# Mutating a nanobody against a PilZ domain-containing protein

The target is a PilZ domain-containing protein from Ignatzschineria: MSNPKKIEAKFANASQVPQYYLPFLKNGGFFFNTDFPFQLNDLIILEITLPDGDPTPIKTEGRVALITAKTAETIHHITDHQGIGVAIEKEHHLLQTRINALLRMHEATTRS

The starting nanobody, numbered sequentially along its chain: QVQLQESGGGLVQPGGSLRLSCAASGRTYDTDPTSWFRQAPGKEREFVATAEWGIGWKFYADSVQGRFTVSRDNAKNTVYLQMNSLKPEDTAVYYCAIFRSLRGEPDKKYWGQGTQVTVSS

Co-folded model of the target and the binder:
């Protein structure tokens, strides 16, 4: 069993959230564009800072749930990227609430 | 076309520090990760660290976690690898690379030419 791998990320504005967030994963998740050879089920320690006025990082656990070589389908992003999708291990109510608010904020500005 | 040039390598005693630079010429994108690799004589090239500059996500190899830090000076289009608490096993040629992934284009990887780091008494 390998040691958990740590990914730190800091979102600067709401428009970045739909570029990385994967709502179709069970408890939500994040896509990371990388050619590092992560494996399915790798345990990931995520430290996420959101751009909603609270700079406190959210630390949570996730697992690599998908690995894509050329295409990843996301809500706002069909891509030729090599990367990984990290699914949040357990329901994280605070993270989900803040992500949903940021997604709604971004949607409101693009409808204009 | 992106061209990368590493610099800052040299000879340093165990426990010392060095800062490597990776200067890019040509167009670069915040969402394309910059990675550091190293290769010791007779060994395979190994991953050291990666950073992406959009949301600033970072990932380090276990062997360097806590000792090495990646950063960027956006104005100079230069990425840095700060290496602290250096050990003889860190001796290698260090390379930077950019993984270019644009919508509608094939993925590309650009490599620098390398800079030698030697950790010895």
């Amino acid at each position: 069993m390998s040691n958990p791998k740590k990914i730190e990320a800091k979102f600067a504005n709401a428009s970045q959230v739909p570029q990385y967030y994967l709502p179709f994963l069970k408890n939500g998740g994040f896509f990371f564009n990388t050619d590092f050879p992560f494996q399915l089920n790798d345990l990931i320690i995520l430290e996420i800072t959101l751009p909603d006025g609270d700079p406190t990082p959210i630390k949570t656990e996730g697992r690599v749930a998908l690995i894509t070589a050329k295409t990843a389908e996301t809500i706002h992003h069909i891509t030729d990227h090599q990367g990984i999708g990290v699914a949040i291990e357990k329901e994280h109510h605070l993270l989900q609430t803040r992500i949903n608010a940021l997604l709604r904020m971004h949607e409101a500005t693009t409808r204009s | 076309q992106v061209q990368l040039q590493e610099s800052g390598g040299g000879l340093v005693q165990p426990g010392g520090s060095l800062r490597l630079s990776c200067a890019a010429s040509g167009r670069t994108y915040d969402t394309d990760p910059t990675s550091w690799f190293r290769q010791a004589p007779g060994k395979e090239r190994e991953f050291v660290a990666t950073a992406e500059w959009g949301i600033g996500w970072k990932f380090y190899a276990d062997s360097v976690q806590g000792r090495f830090t990646v950063s960027r000076d956006n104005a100079k289009n230069t990425v840095y690898l700060q290496m602290n608490s250096l050990k003889p096993e860190d001796t290698a040629v260090y390379y930077c690379a950019i993984f270019r992934s644009l919508r509608g284009e094939p993925d590309k990887k650009y490599w620098g030419q390398g800079t030698q780091v030697t950790v010895s008494s």

Every structure and binding outcome here comes from computation, with nothing measured.

## CDR3 beside the target's His81

What happens when the binder's Ser101 is mutated to Thr?

Result: Predicted binding is about the same, so the starting design remains the current lead. Serine rests against the target's His81, while threonine hydrogen-bonds to it. That gain may be offset by the loss of binder Thr31's backbone hydrogen bond to target Asn33 and binder Asp107's salt bridge with target Lys70.

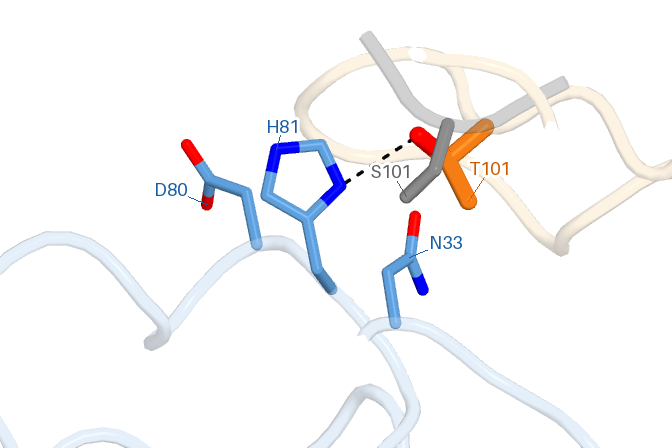
Ser101 to Thr near target Asn33, Asp80 and His81, with the old side chain gray, the new one orange and target residues blue. These views use one predicted model apiece and draw its polar contacts as dashes; the text goes by what most predictions agree on, which may be fewer bonds.

## CDR2 and its neighboring loop

How does Gly54 to Thr, in CDR2, affect the binder?

Result: It is predicted to diminish binding. Threonine keeps glycine's backbone hydrogen bond to the target's Gln16, and also touches and hydrogen-bonds to target Tyr20. However, binder Glu52 loses its own bond to that tyrosine, suggesting that the two side chains compete.

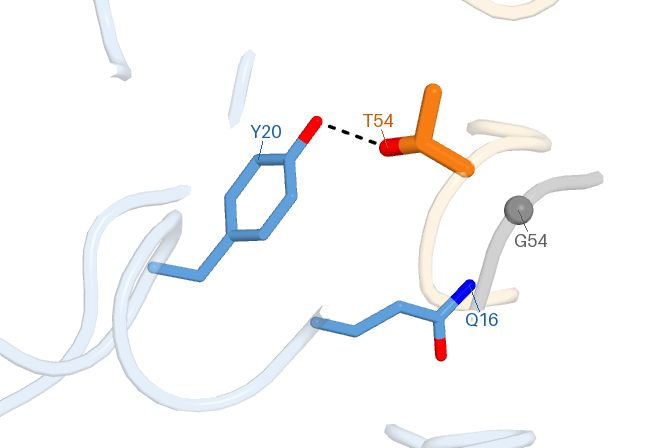
Gly54 to Thr, with target Gln16 and Tyr20.

What about Gly56 to Lys together with Phe99 to Glu?

Result: This mutant is less likely to bind, by the model. It cannot be placed reliably, so its new contacts are unknown. Gly56 only grazes the target's Glu8 and Lys10, while Phe99 lies against target Asp35 and Gln82. A glutamate could repel Asp35, but either mutation might be responsible.

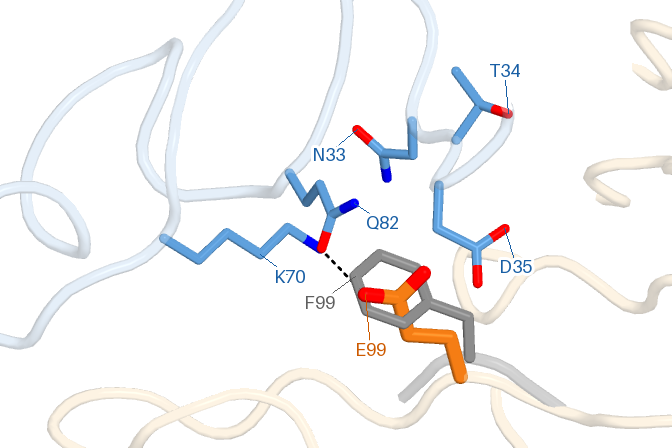
Phe99 to Glu, with target Asp35, Gln82 and nearby residues.

What comes of pairing Ile55 to Val with Asp107 to Asn?

Result: Predicted binding holds steady, and neither mutation is kept. The shorter valine still reaches the target's Phe11 and Tyr20, but loses isoleucine's contacts with Ala9 and Gln16 and its backbone bond with Lys10. Asn107 trades the salt bridge with target Lys70 for hydrogen bonds to Lys70 and Gln82.

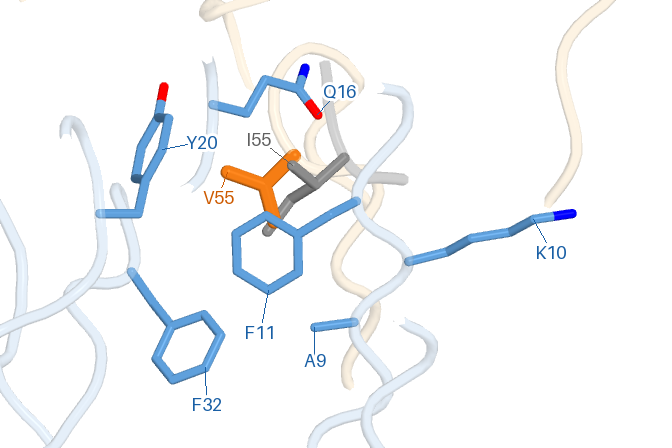
Ile55 to Val, with target Ala9, Lys10, Phe11, Gln16 and Tyr20.

How does the binder respond to Gly54 to Gln, Trp57 to Ser and Ser101 to Arg?

Result: Predicted binding is much weaker, and the modelled complex is too uncertain to read. Trp57 normally covers the target's Ile7, Ala9, Phe32 and Thr34, a largely nonpolar patch that serine is too small to span. The other mutations add bulk near target Gln16 and His81, so the cause remains open.

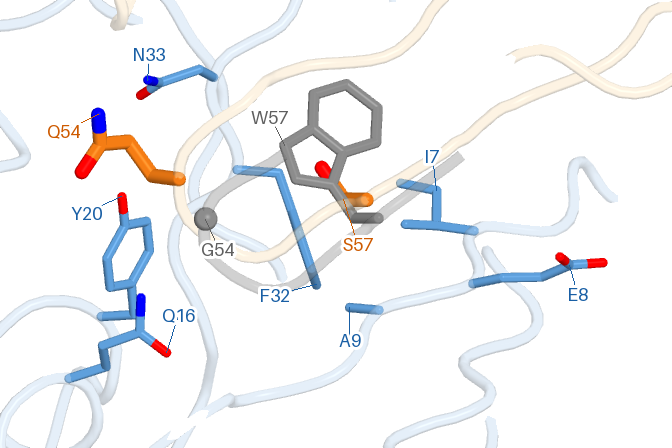
Trp57 to Ser and Gly54 to Gln, with target Ile7, Ala9, Gln16 and Phe32.

And if Trp57 goes to Asn while Glu105 goes to Asn?

Result: The model sees little change in binding, and the current lead stays. Asn57 gives up tryptophan's nonpolar contacts and hydrogen-bonds to the backbone of target Glu8. The binder shifts, losing its backbone-to-backbone bonds with target Glu8 and Lys10, while binder Ser35 reaches target Asp35. Position 105 has no lasting contact either way. Tryptophan appears replaceable, at least in this shifted arrangement.

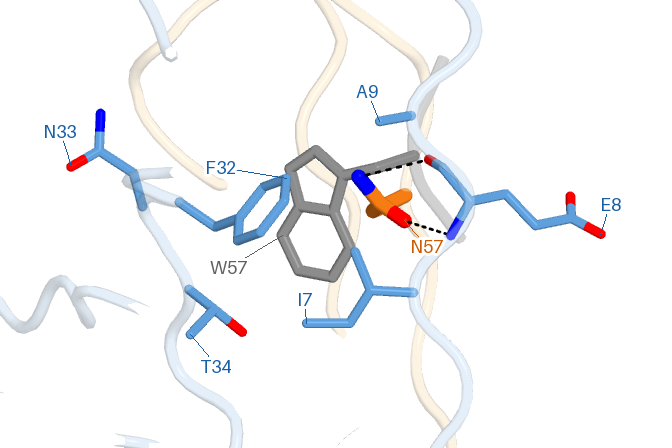
Trp57 to Asn, with target Ile7, Glu8, Ala9, Phe32 and Thr34.

What is the effect of Gly54 to Arg, Gly56 to Asn and Ser101 to Met?

Result: Together they are predicted to diminish binding, and no dependable binding geometry emerges. All replace small residues, near the target's Gln16, Glu8 and His81 respectively. Crowding is plausible, as is lost backbone flexibility without the glycines, but no single mutation can be blamed.

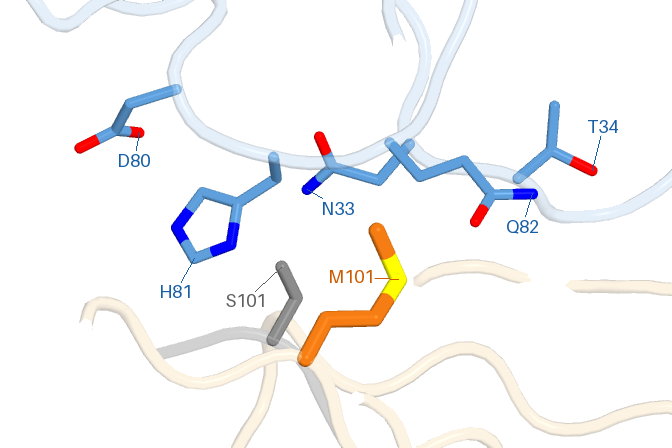
Ser101 to Met, with target Asn33, Asp80, His81 and Gln82.

What does Glu52 to Pro do alongside Gly54 to Thr?

Result: The mutant is far less likely to bind, by the model, and its position on the target is unclear. This is a steeper drop than with Thr54 alone, which points to the proline. It cannot make Glu52's hydrogen bond to target Tyr20, and its ring may distort CDR2.

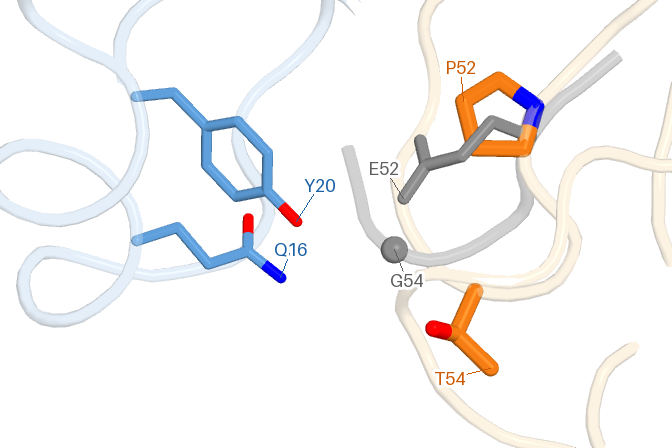
Gly54 to Thr and Glu52 to Pro, with target Gln16 and Tyr20.

## CDR3 facing the target's Asp35, Lys70 and His81

How does the binder fare with Lys109 to His?

Result: Predicted binding is weaker. Lysine forms a salt bridge with the target's Asp35. Histidine is shorter and mostly uncharged at neutral pH, so it probably cannot maintain that pairing, although the model offers no reliable complex to check.

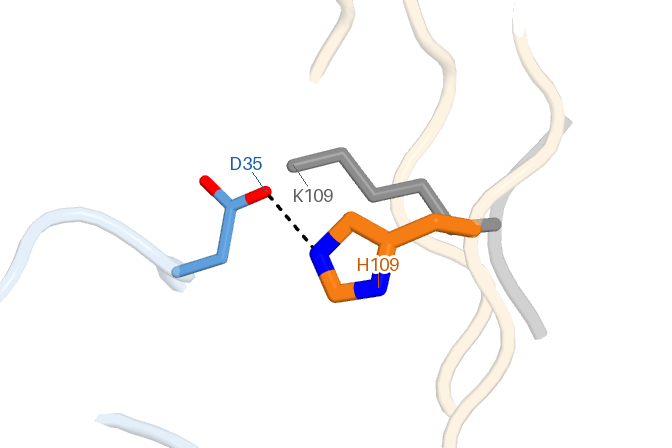
Lys109 to His, with target Asp35.

What about the same side chain elsewhere, Ser101 to His?

Result: This is predicted to diminish binding sharply. Serine sits against the target's His81, and a rigid ring may fit poorly in its place. With the mutant's placement uncertain, that remains an inference.

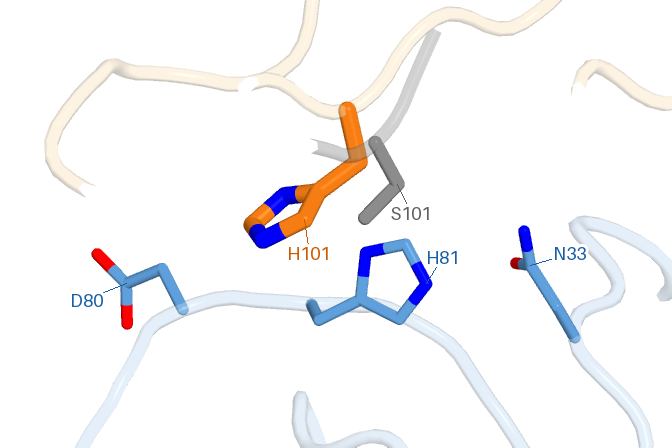
Ser101 to His, with target Asn33, Asp80 and His81.

What does Asp107 to Asn do on its own?

Result: It is predicted to boost binding, and this mutant becomes the current lead. The salt bridge goes, but asparagine still lies against the target's Lys70 and hydrogen-bonds to Gln82. Binder Ser101 also gains a backbone bond to target His81. An amide can both donate and accept hydrogen bonds, which may suit this polar loop better than a charge. In hindsight, Val55 probably cancelled this benefit earlier.

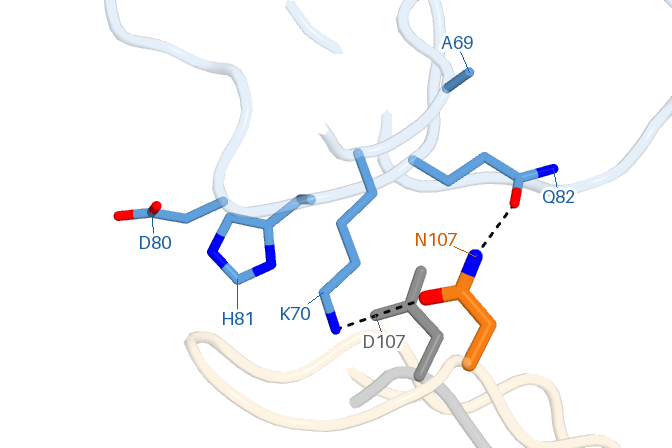
Asp107 to Asn, with target Lys70, His81 and Gln82.

With Asn107 in place, what does Ser101 to Gln change?

Result: Predicted binding hardly moves, so serine stays. Like serine in the current lead, glutamine bonds to the backbone of target Gln82. It loses the backbone bond to target His81 while still touching that residue, and reaches target Asn33, which binder Thr31 releases. The flexible amide seems to make an even trade.

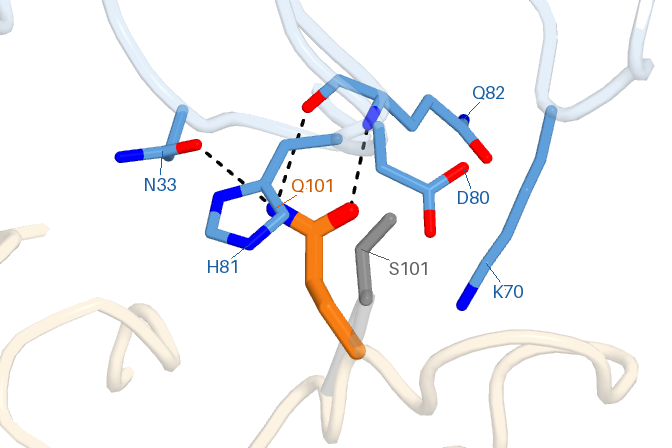
Ser101 to Gln, with target Asn33, His81 and Gln82.

## CDR2 and CDR3 around the target's Phe32 and Asp35

What happens with Ile55 to Gln?

Result: The mutant is less likely to bind, by the model. Glutamine hydrogen-bonds to the backbone of target Phe31 and Asn33 and still touches Tyr20, but gives up isoleucine's contacts with Ala9, Phe11 and Gln16. The backbone bond with target Lys10 passes to binder Gly56, and binder Glu52 leaves Tyr20. Here the new bonds apparently do not repay the losses.

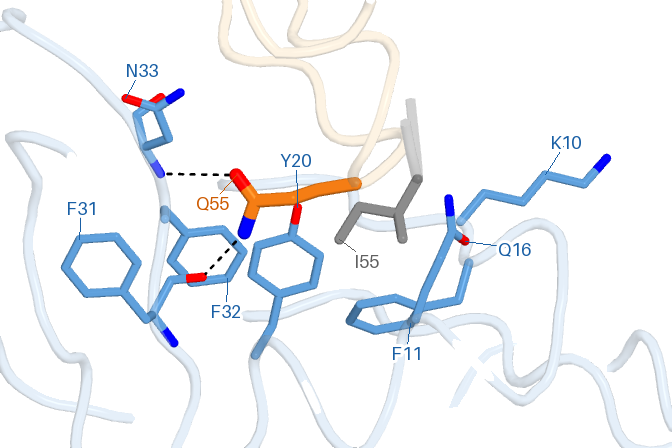
Ile55 to Gln, with target Phe11, Tyr20, Phe31 and Asn33.

How do Ile55 to Gln and Ser101 to Gln behave together?

Result: Predicted binding is weaker than the current lead's. Gln55 again reaches the backbone of target Phe31 and Asn33 without touching Phe11, and binder Glu52 again loses target Tyr20. Gln101 rests against target His81 and Gln82, which evidently does not compensate.

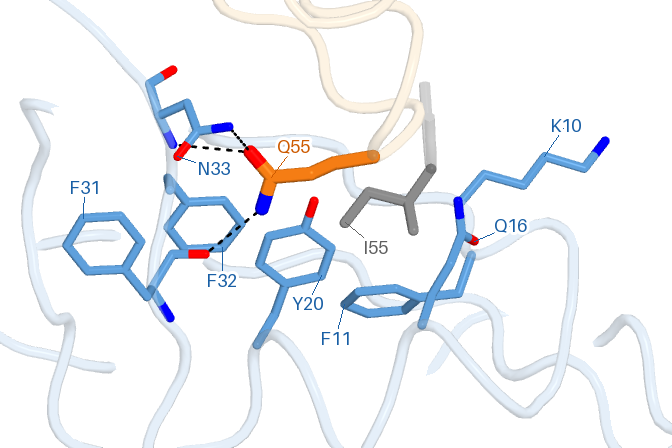
Ile55 to Gln in the double mutant, with target Phe11, Tyr20, Phe31 and Asn33.

What follows from Lys109 to Asp?

Result: The mutation is predicted to diminish binding greatly, leaving no trustworthy complex. Swapping lysine for an acid removes the salt bridge with target Asp35 and probably adds repulsion. That fits the milder loss with histidine, which would only remove the attraction.

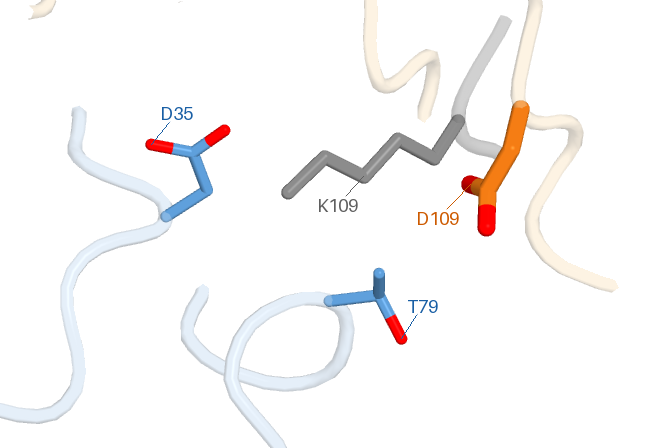
Lys109 to Asp, with target Asp35 and Thr79.

What if Ile55 to Gln, Trp57 to Leu and Ser101 to Gln are combined?

Result: Predicted binding is much stronger, and all three mutations enter the current lead. Leu57 touches only Phe32 of the target patch that tryptophan covered. Gln55 now combines its bonds to the backbone of target Phe31 and Asn33 with contacts to Phe11, Tyr20 and Phe32, and keeps the backbone bond with Lys10. Binder Glu52 moves from target Tyr20 to Asn33, which Gln101 also bonds to.

Only Leu57 separates this from the two-glutamine mutant, so it makes the difference in this setting, perhaps by giving Gln55 room to settle. It is not tested alone.

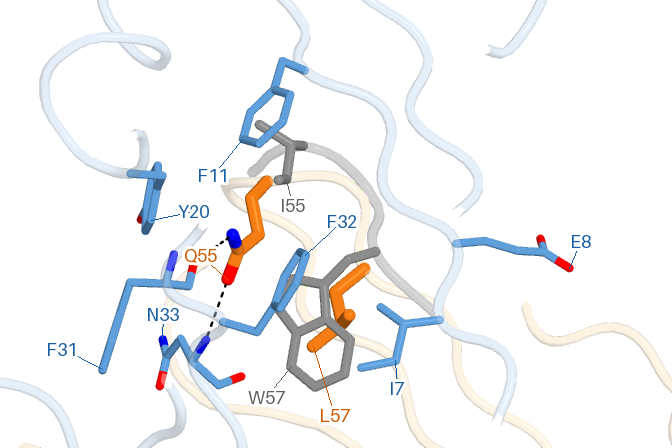
Ile55 to Gln and Trp57 to Leu, with target Phe11, Tyr20, Phe31, Phe32 and Asn33.

From there, what do Gly54 to Asp and Leu57 to Phe do?

Result: The pair is predicted to boost binding, and both are carried forward. Aspartate keeps glycine's backbone bond to target Gln16 and adds side-chain bonds to Gln16 and Tyr20. Unlike Thr54 earlier, it arrives after binder Glu52 has left that tyrosine, which may avoid competition. Phe57 retains target Phe32 and recovers Ile7 and Thr34, while binder Thr31 and Gln101 lose their bonds to target Asn33. The two mutations' contributions cannot be separated.

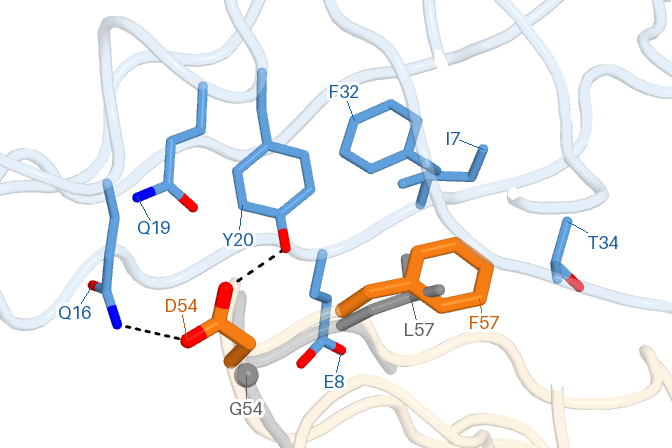
Leu57 to Phe and Gly54 to Asp, with target Ile7, Gln16, Tyr20, Phe32 and Thr34.

## The whole interface

The best design overall carries Asp54, Gln55, Phe57, Gln101 and Asn107, and is predicted to bind far more strongly than the start: QVQLQESGGGLVQPGGSLRLSCAASGRTYDTDPTSWFRQAPGKEREFVATAEWDQGFKFYADSVQGRFTVSRDNAKNTVYLQMNSLKPEDTAVYYCAIFRQLRGEPNKKYWGQGTQVTVSS

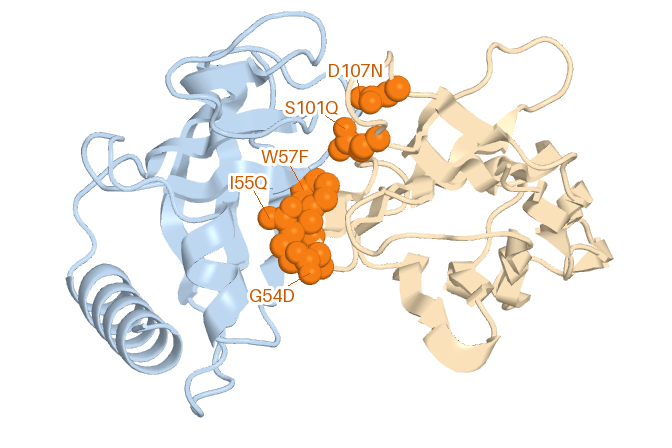
The final complex, with the target pale blue, the binder pale orange and side chains that differ from the start as orange spheres.

The predictions favor a CDR2 that pairs backbone to backbone with the target's Glu8 and Lys10, using binder residues 55, 56 and 58. Binder Gln55 suits the target's Phe31 and Asn33 backbone when position 57 holds a nonpolar side chain smaller than tryptophan, such as Leu or Phe, against target Phe32. In that setting, binder Asp54 can bond to target Gln16 and Tyr20 while Glu52 takes Asn33. Binder Phe47 and Phe59, never varied, cover target Phe36.

In CDR3, the model prefers a positive Lys109 opposite target Asp35 and a neutral Asn107 beside target Lys70. Binder Phe99 lies against target Asp35 and Gln82, and position 101 tolerates Ser, Thr or Gln next to target His81.

The predictions argue against His or Asp at binder position 109, His at 101, Thr at 54 while Glu52 holds target Tyr20, and Gln55 alongside Trp57. Proline at 52 and valine at 55 also look unfavorable, though each appears only in combination.